The target is a ferric siderophore reductase C-terminal domain-containing protein from Hahella, possibly one domain of it.

Target sequence: MPTQSPIYQSDATAPLDALLQAAALAHPALAGEISADNAGLIGAQTDNHDILTQLHEYWRAACPEAGRPYWAVRSWTMLIWQPTFIAVAAVHGVGVAAPLSTLGQKYAQGIVAGFRIPPVALRPAPVPLLIERSGAELAQLCEALLAQLNRIAKVKPLIAMRLVADSLLSALARLSLLTPAPSNEDIQQWAQAWLRAMNLCGYSSLTPVPLSNGRLQLTLDRKACCLHYLRQDGELCASCPKQKPEVRIKRLTEEWNAYA

The starting design is an 80-residue minibinder: MKPAFKKIRIFVNKFFFKQLFGDDSIDDDMLEKLPQIDEETLLKALSSLRDKVKERMVKEFKDEEGGEELKEVIEEVKKQ

Here is the predicted structure of the unmutated complex.
Amino acid sequence: MPTQSPIYQSDATAPLDALLQAAALAHPALAGEISADNAGLIGAQTDNHDILTQLHEYWRAACPEAGRPYWAVRSWTMLIWQPTFIAVAAVHGVGVAAPLSTLGQKYAQGIVAGFRIPPVALRPAPVPLLIERSGAELAQLCEALLAQLNRIAKVKPLIAMRLVADSLLSALARLSLLTPAPSNEDIQQWAQAWLRAMNLCGYSSLTPVPLSNGRLQLTLDRKACCLHYLRQDGELCASCPKQKPEVRIKRLTEEWNAYA
Amino acid sequence: MKPAFKKIRIFVNKFFFKQLFGDDSIDDDMLEKLPQIDEETLLKALSSLRDKVKERMVKEFKDEEGGEELKEVIEEVKKQ
Repeated sequence: MPTQSPIYQSDATAPLDALLQAAALAHPALAGEISADNAGLIGAQTDNHDILTQLHEYWRAACPEAGRPYWAVRSWTMLIWQPTFIAVAAVHGVGVAAPLSTLGQKYAQGIVAGFRIPPVALRPAPVPLLIERSGAELAQLCEALLAQLNRIAKVKPLIAMRLVADSLLSALARLSLLTPAPSNEDIQQWAQAWLRAMNLCGYSSLTPVPLSNGRLQLTLDRKACCLHYLRQDGELCASCPKQKPEVRIKRLTEEWNAYA
Repeated sequence: MKPAFKKIRIFVNKFFFKQLFGDDSIDDDMLEKLPQIDEETLLKALSSLRDKVKERMVKEFKDEEGGEELKEVIEEVKKQ
């Protein structure tokens, strides 16, 4: 359509409001606000040293028995879960690319949750183009955050990026919980497009498991371990790659059957 | 904030963090401190989930404070 009512500025905020709603539908902790003020928030273009130190020290103090690899991995997954979920919600829930380079993330007491996005115009575009643009921006954000975290708590680049792929694909798999849900074929095609856009092909994948109701649920077939089992109270997660394939499939089936 | 809505937030956050992070060590007090979406938006998020997820939430909290109110909220959401 050539002309809208108030020139782009009134239309610019409607996609932002839709993005906040799509994020909240994806997860209740994805509480966003539209603001240009990112003071004190985690961001791709800011010096996050003090917040990252607090994040790492929280998990060191909370789980001293789990060791340095766990503290680093937990800190990393806390940093990247919102950007991956927001990116997926924006593209697949709204039809826009989220402004990830200016995203601000809130931190409190070991948890990174809550976010701010600036009041910028977000324009609709075809899904393949949005995945390419968002994937590139997400990869740049992850690179910036990893560089800063590694000055405090080391996560090897291969492991760190496998964990990003895991988070991204988890967000895509969770689209199956919506009503109406996309088809498994669409979710798989999007998963491959996202991985390609981020140069993460082969880093993770989605694998169907049969549910008791006959449906095939896409579940995470990850290559990286979250290391949760290193905690005194921890066990291997259902998707953990350290398990034999048949055990993993059984546990994933049981997990998803609770909600199917 | 009403106890039923606190239980809804706790349940969904706990489920999500366990699936994403592989643990449920984030206790209810920490979950209550997370940034919160408004109740209307939370109910919209619930209405978009499968009924089985809503029913499990009701069953899990039926004997706790706010469990009867939670059941009524979920039944109203399912009728919408």

The target's site includes a largely nonpolar stretch from Leu25 to Pro28, helices bearing Trp81, Phe85, Arg174 and Leu177, a strand bearing Ile111, and Tyr259 near the C-terminus. All structures and effects here come from computing and comparing modelled interfaces, with nothing measured.

Step 1 is F16Q/V53L. Its predicted interface is worse than the starting design's. The binder's Phe16, in helix 1, lies against the target's His27, Trp81, Phe85 and Arg174, while Val53 in helix 4 only grazes target Tyr259. The variant cannot be placed reliably. Losing the ring is a plausible cause, but the two replacements are not separated.

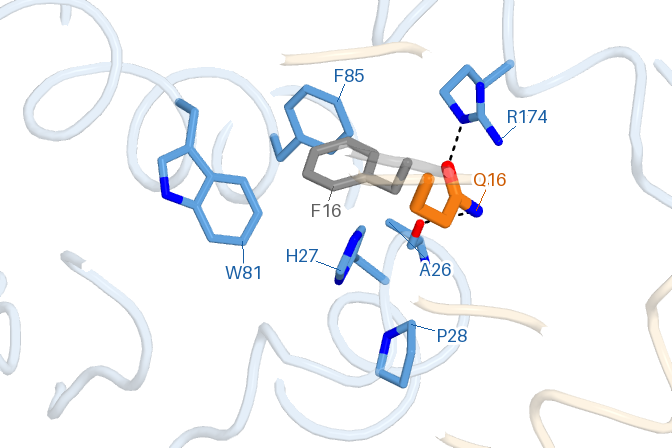
F16Q near target His27, Trp81, Phe85 and Arg174, with the old side chain gray, the new one orange and target residues blue. Throughout, dashed lines are the polar contacts of just the one model drawn; the text counts only contacts that most of the models share.

Step 2, A45F, is predicted to bind more tightly, and is carried forward. Alanine in helix 3 reaches only the target's Leu25, whereas phenylalanine also covers His27 and Pro28. The ring probably fills open space over this patch. Elsewhere, binder Phe15 and Phe16 gain target Leu177, though binder Asp23 loses its salt bridge to Arg74.

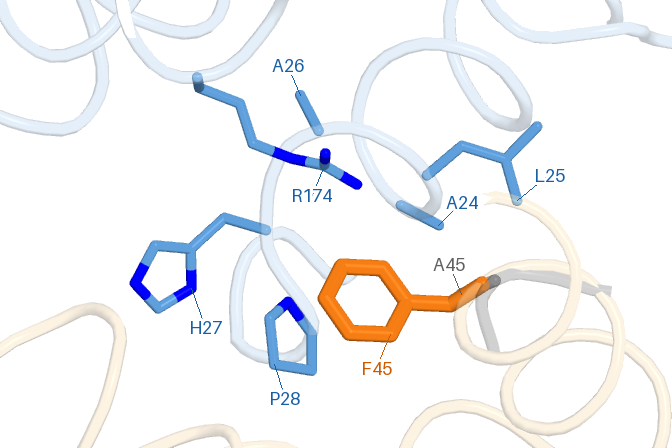
A45F beside target Leu25, His27 and Pro28.

In step 3, the S48Y/R50E variant is likely to bind far less avidly than the best design so far. Ser48 makes a backbone hydrogen bond with target Thr179; tyrosine instead meets Leu25. The loop residue Arg50 bonds to target Leu177 and Gln217, while glutamate sits by Ala258, Tyr259 and Ala260. Removing the like charge near target Arg215 seems not to repay these losses, though neither replacement is isolated.

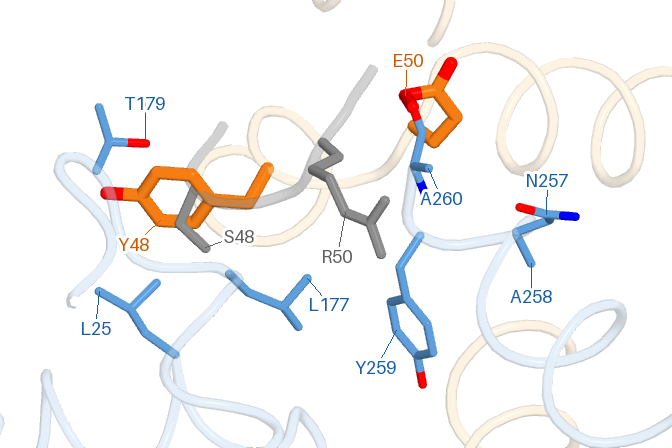
S48Y/R50E with target Leu25, Leu177, Thr179 and Tyr259.

Step 4 tries F15L/L49F, and the modelled interface is worse than that of the best design so far. Phe15 in helix 1 spans the target's Leu177, Trp256 and Tyr259, but the smaller leucine keeps only Tyr259. Binder position 49 hardly meets the target with either side chain, so the larger ring seems to offer no compensation.

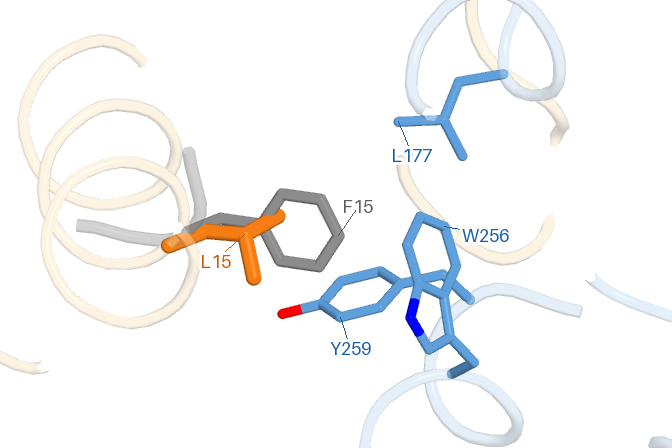
F15L with target Leu177, Trp256 and Tyr259.

With V12M/K33Y in step 5, predicted binding is much looser. Methionine rests on target Pro28 just as valine does. Tyrosine in helix 2 stays against target Gln109 but lacks the lysine's hydrogen bond, and the salt bridge from binder Lys44 to target Asp11 also disappears. These changes do not fully explain so large a drop.

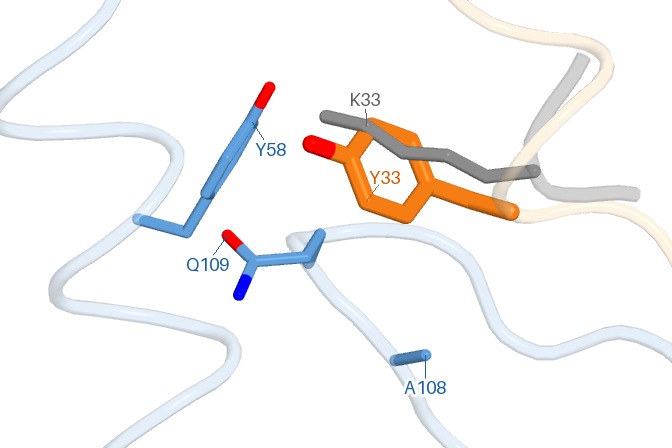
K33Y near target Tyr58, Ala108 and Gln109.

The step 6 variant, F17Y/Q19D, is expected to bind less avidly than the best design so far. Phe17 nestles against the target's His27, Ala29 and Trp81, whereas tyrosine only brushes Met78 and Ile111. Gln19's backbone bond to target Arg222 goes, and aspartate brings a negative charge near Glu255. Either a poorly accommodated hydroxyl or charge repulsion could be responsible.

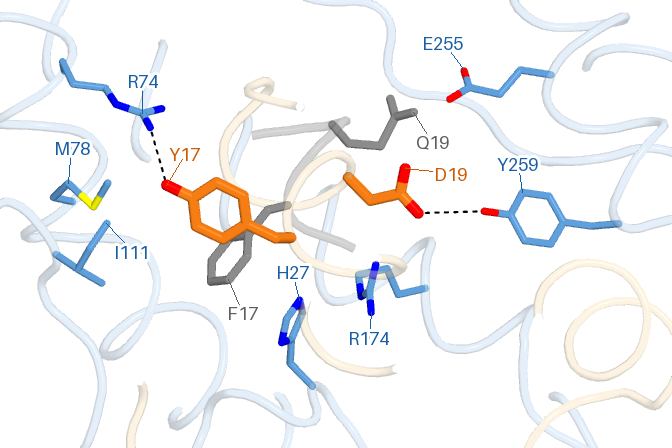
F17Y/Q19D with target His27, Met78, Ile111 and Glu255.

Step 7 is F16K, whose predicted interface is far worse than that of the best design so far. Phe16 here touches the target's His27, Arg174 and Leu177; with lysine, no dependable arrangement emerges. A positive charge probably suits neither the leucine nor the arginine. Together with step 1, this suggests that the position needs a nonpolar side chain.

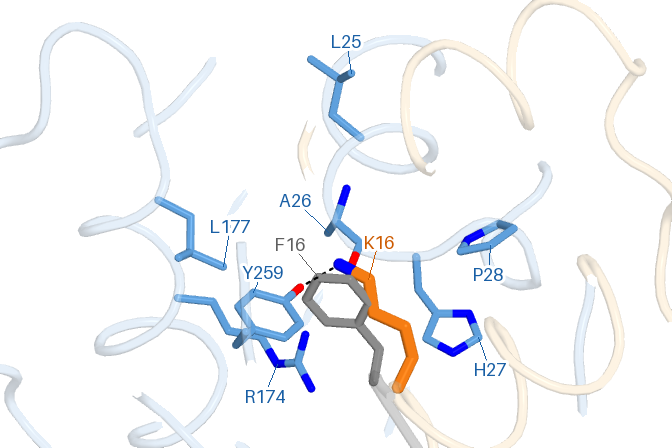
F16K near target His27, Arg174 and Leu177.

F16M, in step 8, is modelled as binding more tightly and becomes the best design so far. Methionine keeps the target's His27 and Arg174 and trades Leu177 for Pro28, while binder Asp23 regains its salt bridge to Arg74. An aromatic ring is apparently unnecessary, and a flexible nonpolar chain may fit this surface better.

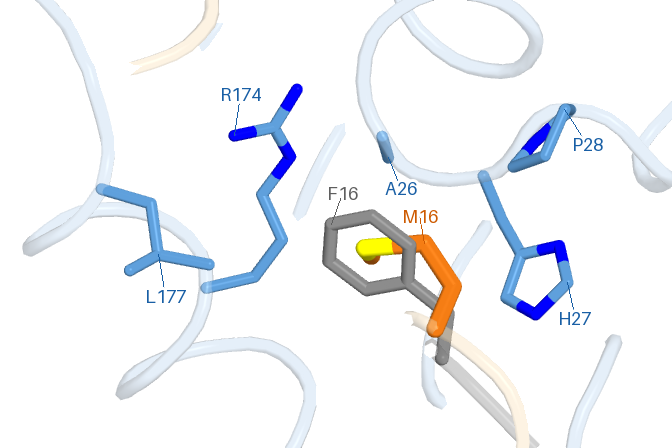
F16M with target His27, Pro28, Arg174 and Leu177.

In step 9, the R50S variant is likely to bind far less avidly. Serine gives up the arginine's contacts with target Leu177, Arg215 and Gln217, and bonds to the backbone of Tyr259 instead. Binder Phe15 also loses Leu177 and Trp256. The long arginine may hold this loop in place in a way that a short polar residue cannot.

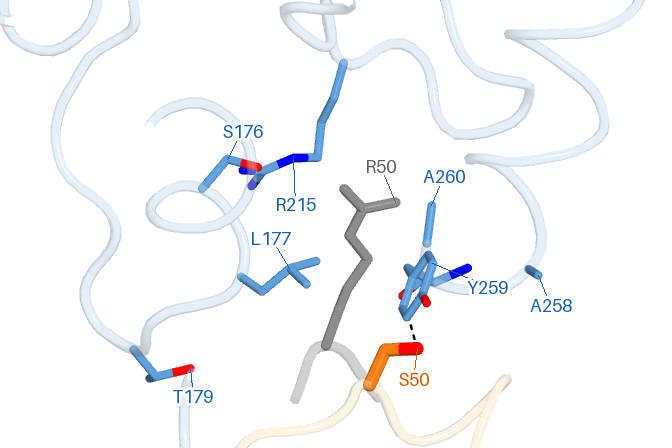
R50S with target Leu177, Arg215 and Tyr259.

Step 10 tests F45M, and its computed interface is far worse than that of the best design so far. Methionine retains the target's Leu25 but loses His27 and Pro28, leaving the same footprint as the original alanine. Nonpolar character alone seems insufficient here, and the breadth of the ring probably matters.

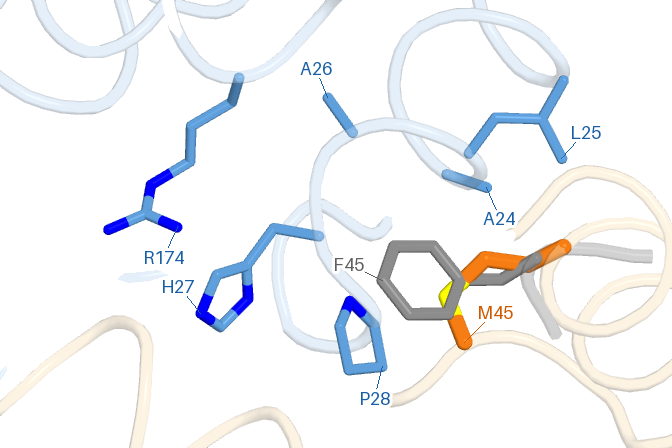
F45M beside target Leu25, His27 and Pro28.

Step 11, N13V/L20E, is predicted to tighten binding, and both helix 1 replacements are kept. Valine touches target Pro28 as asparagine did. Leu20 lies on the target's Trp81, Phe85 and Ser167; glutamate keeps Phe85 while adding a hydrogen bond to Ser170 and a salt bridge to Arg174. Its carboxylate appears well matched to this polar edge, although the gain belongs to the pair.

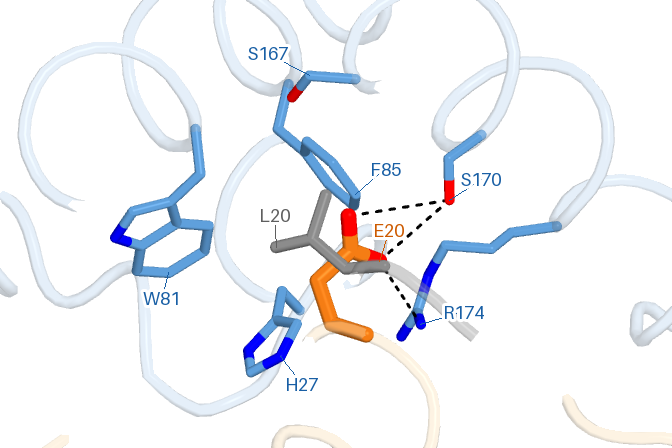
L20E with target Trp81, Phe85, Ser170 and Arg174.

The F21V variant of step 12 is expected to bind far less avidly than the best design so far. Phe21, at the end of helix 1, presses against the target's Met78 and Trp81, and valine keeps no lasting contact. The short, branched side chain presumably cannot reach this nonpolar surface.

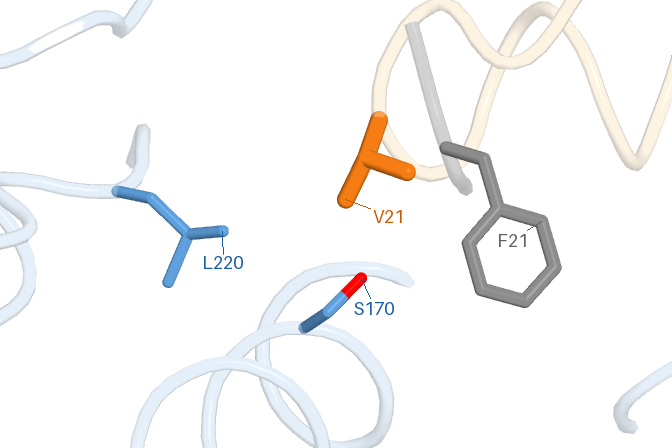
F21V, with the old binder laid onto the new pose, and target Ser170 and Leu220.

Step 13 is R50P, which gives a worse predicted interface than the best design so far. Arg50 now bonds to the backbones of target Ser176, Leu177 and Tyr259 and lies along Leu177 to Thr179. Proline, which has no hydrogen bond donor, touches only Tyr259. Like glutamate and serine, it loses Leu177, which suggests that arginine's reach and bonding outweigh its nearness to target Arg215.

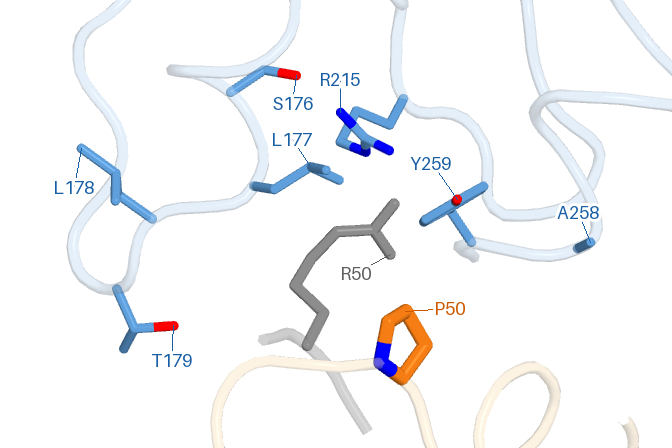
R50P with target Ser176, Leu177, Thr179 and Tyr259.

With D23P/M30Q in step 14, modelled binding is tighter, and the pair is carried forward. Proline in the loop after helix 1 stays against target His228 but forfeits the aspartate's salt bridge to Arg74. In helix 2, glutamine keeps the methionine's contact with target Ile111 and adds hydrogen bonds to Tyr58 and the backbone of Gln109. Those bonds may help, as may a stiffer loop, but the effects cannot be told apart.

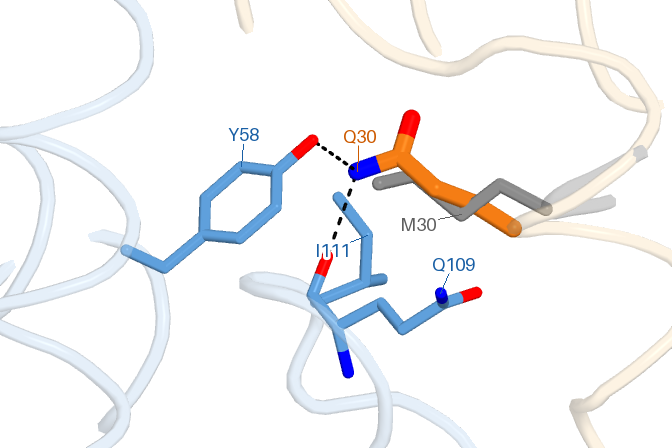
M30Q with target Tyr58, Gln109 and Ile111.

In step 15, the R9W variant is likely to bind about as well as the best design so far, and is not adopted. Arg9 in helix 1 has no stable partner, while tryptophan donates a hydrogen bond to the backbone of target Pro28. Losses elsewhere, including binder Gln19's bond to target Tyr259, may offset that gain.

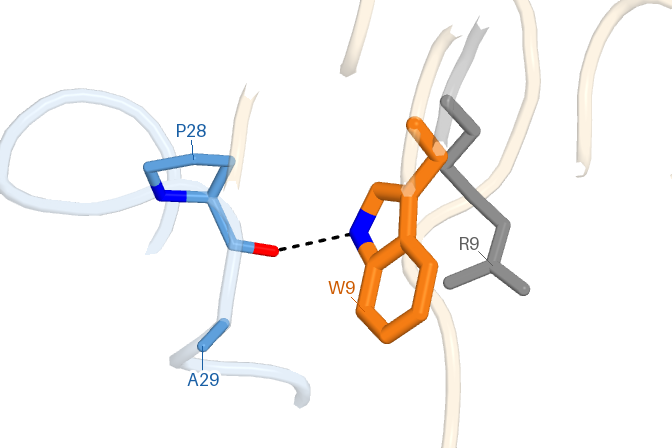
R9W beside target Pro28 and Ala29.

The best design overall comes from step 14 and carries N13V/F16M/L20E/D23P/M30Q/A45F. Its interface is modelled with confidence and is predicted to be far better than the start's.

Final sequence: MKPAFKKIRIFVVKFMFKQEFGPDSIDDDQLEKLPQIDEETLLKFLSSLRDKVKERMVKEFKDEEGGEELKEVIEEVKKQ

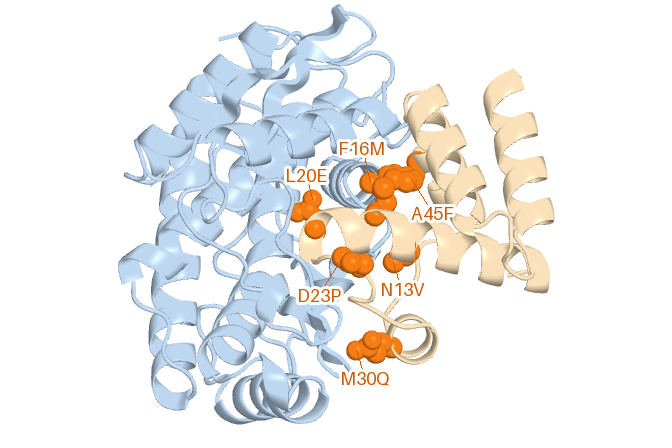
The final complex, with the target pale blue, the binder pale orange and side chains that differ from the start as orange spheres.

The predictions favor a binder that covers this target's nonpolar patches with well-fitted side chains. The clearest preferences are phenylalanine at binder position 45 over target Leu25 and Pro28, phenylalanine at 21 against Met78 and Trp81, methionine at 16 by His27 and Pro28, and arginine at 50 along Ser176 to Thr179. Paired replacements give weaker support for keeping the binder's Phe15 against target Tyr259 and Phe17 against Trp81. They also point to polar partners at the edges: glutamate at 20 for target Ser170 and Arg174, and glutamine at 30 for Tyr58 and Gln109, alongside valine at 13 and proline at 23.

The models disfavor lysine at binder position 16, giving up the ring at 21 or 45, and shortening the side chain at 50. Less certainly, they argue against glutamine at 16 and an acidic residue at 19, near target Glu255.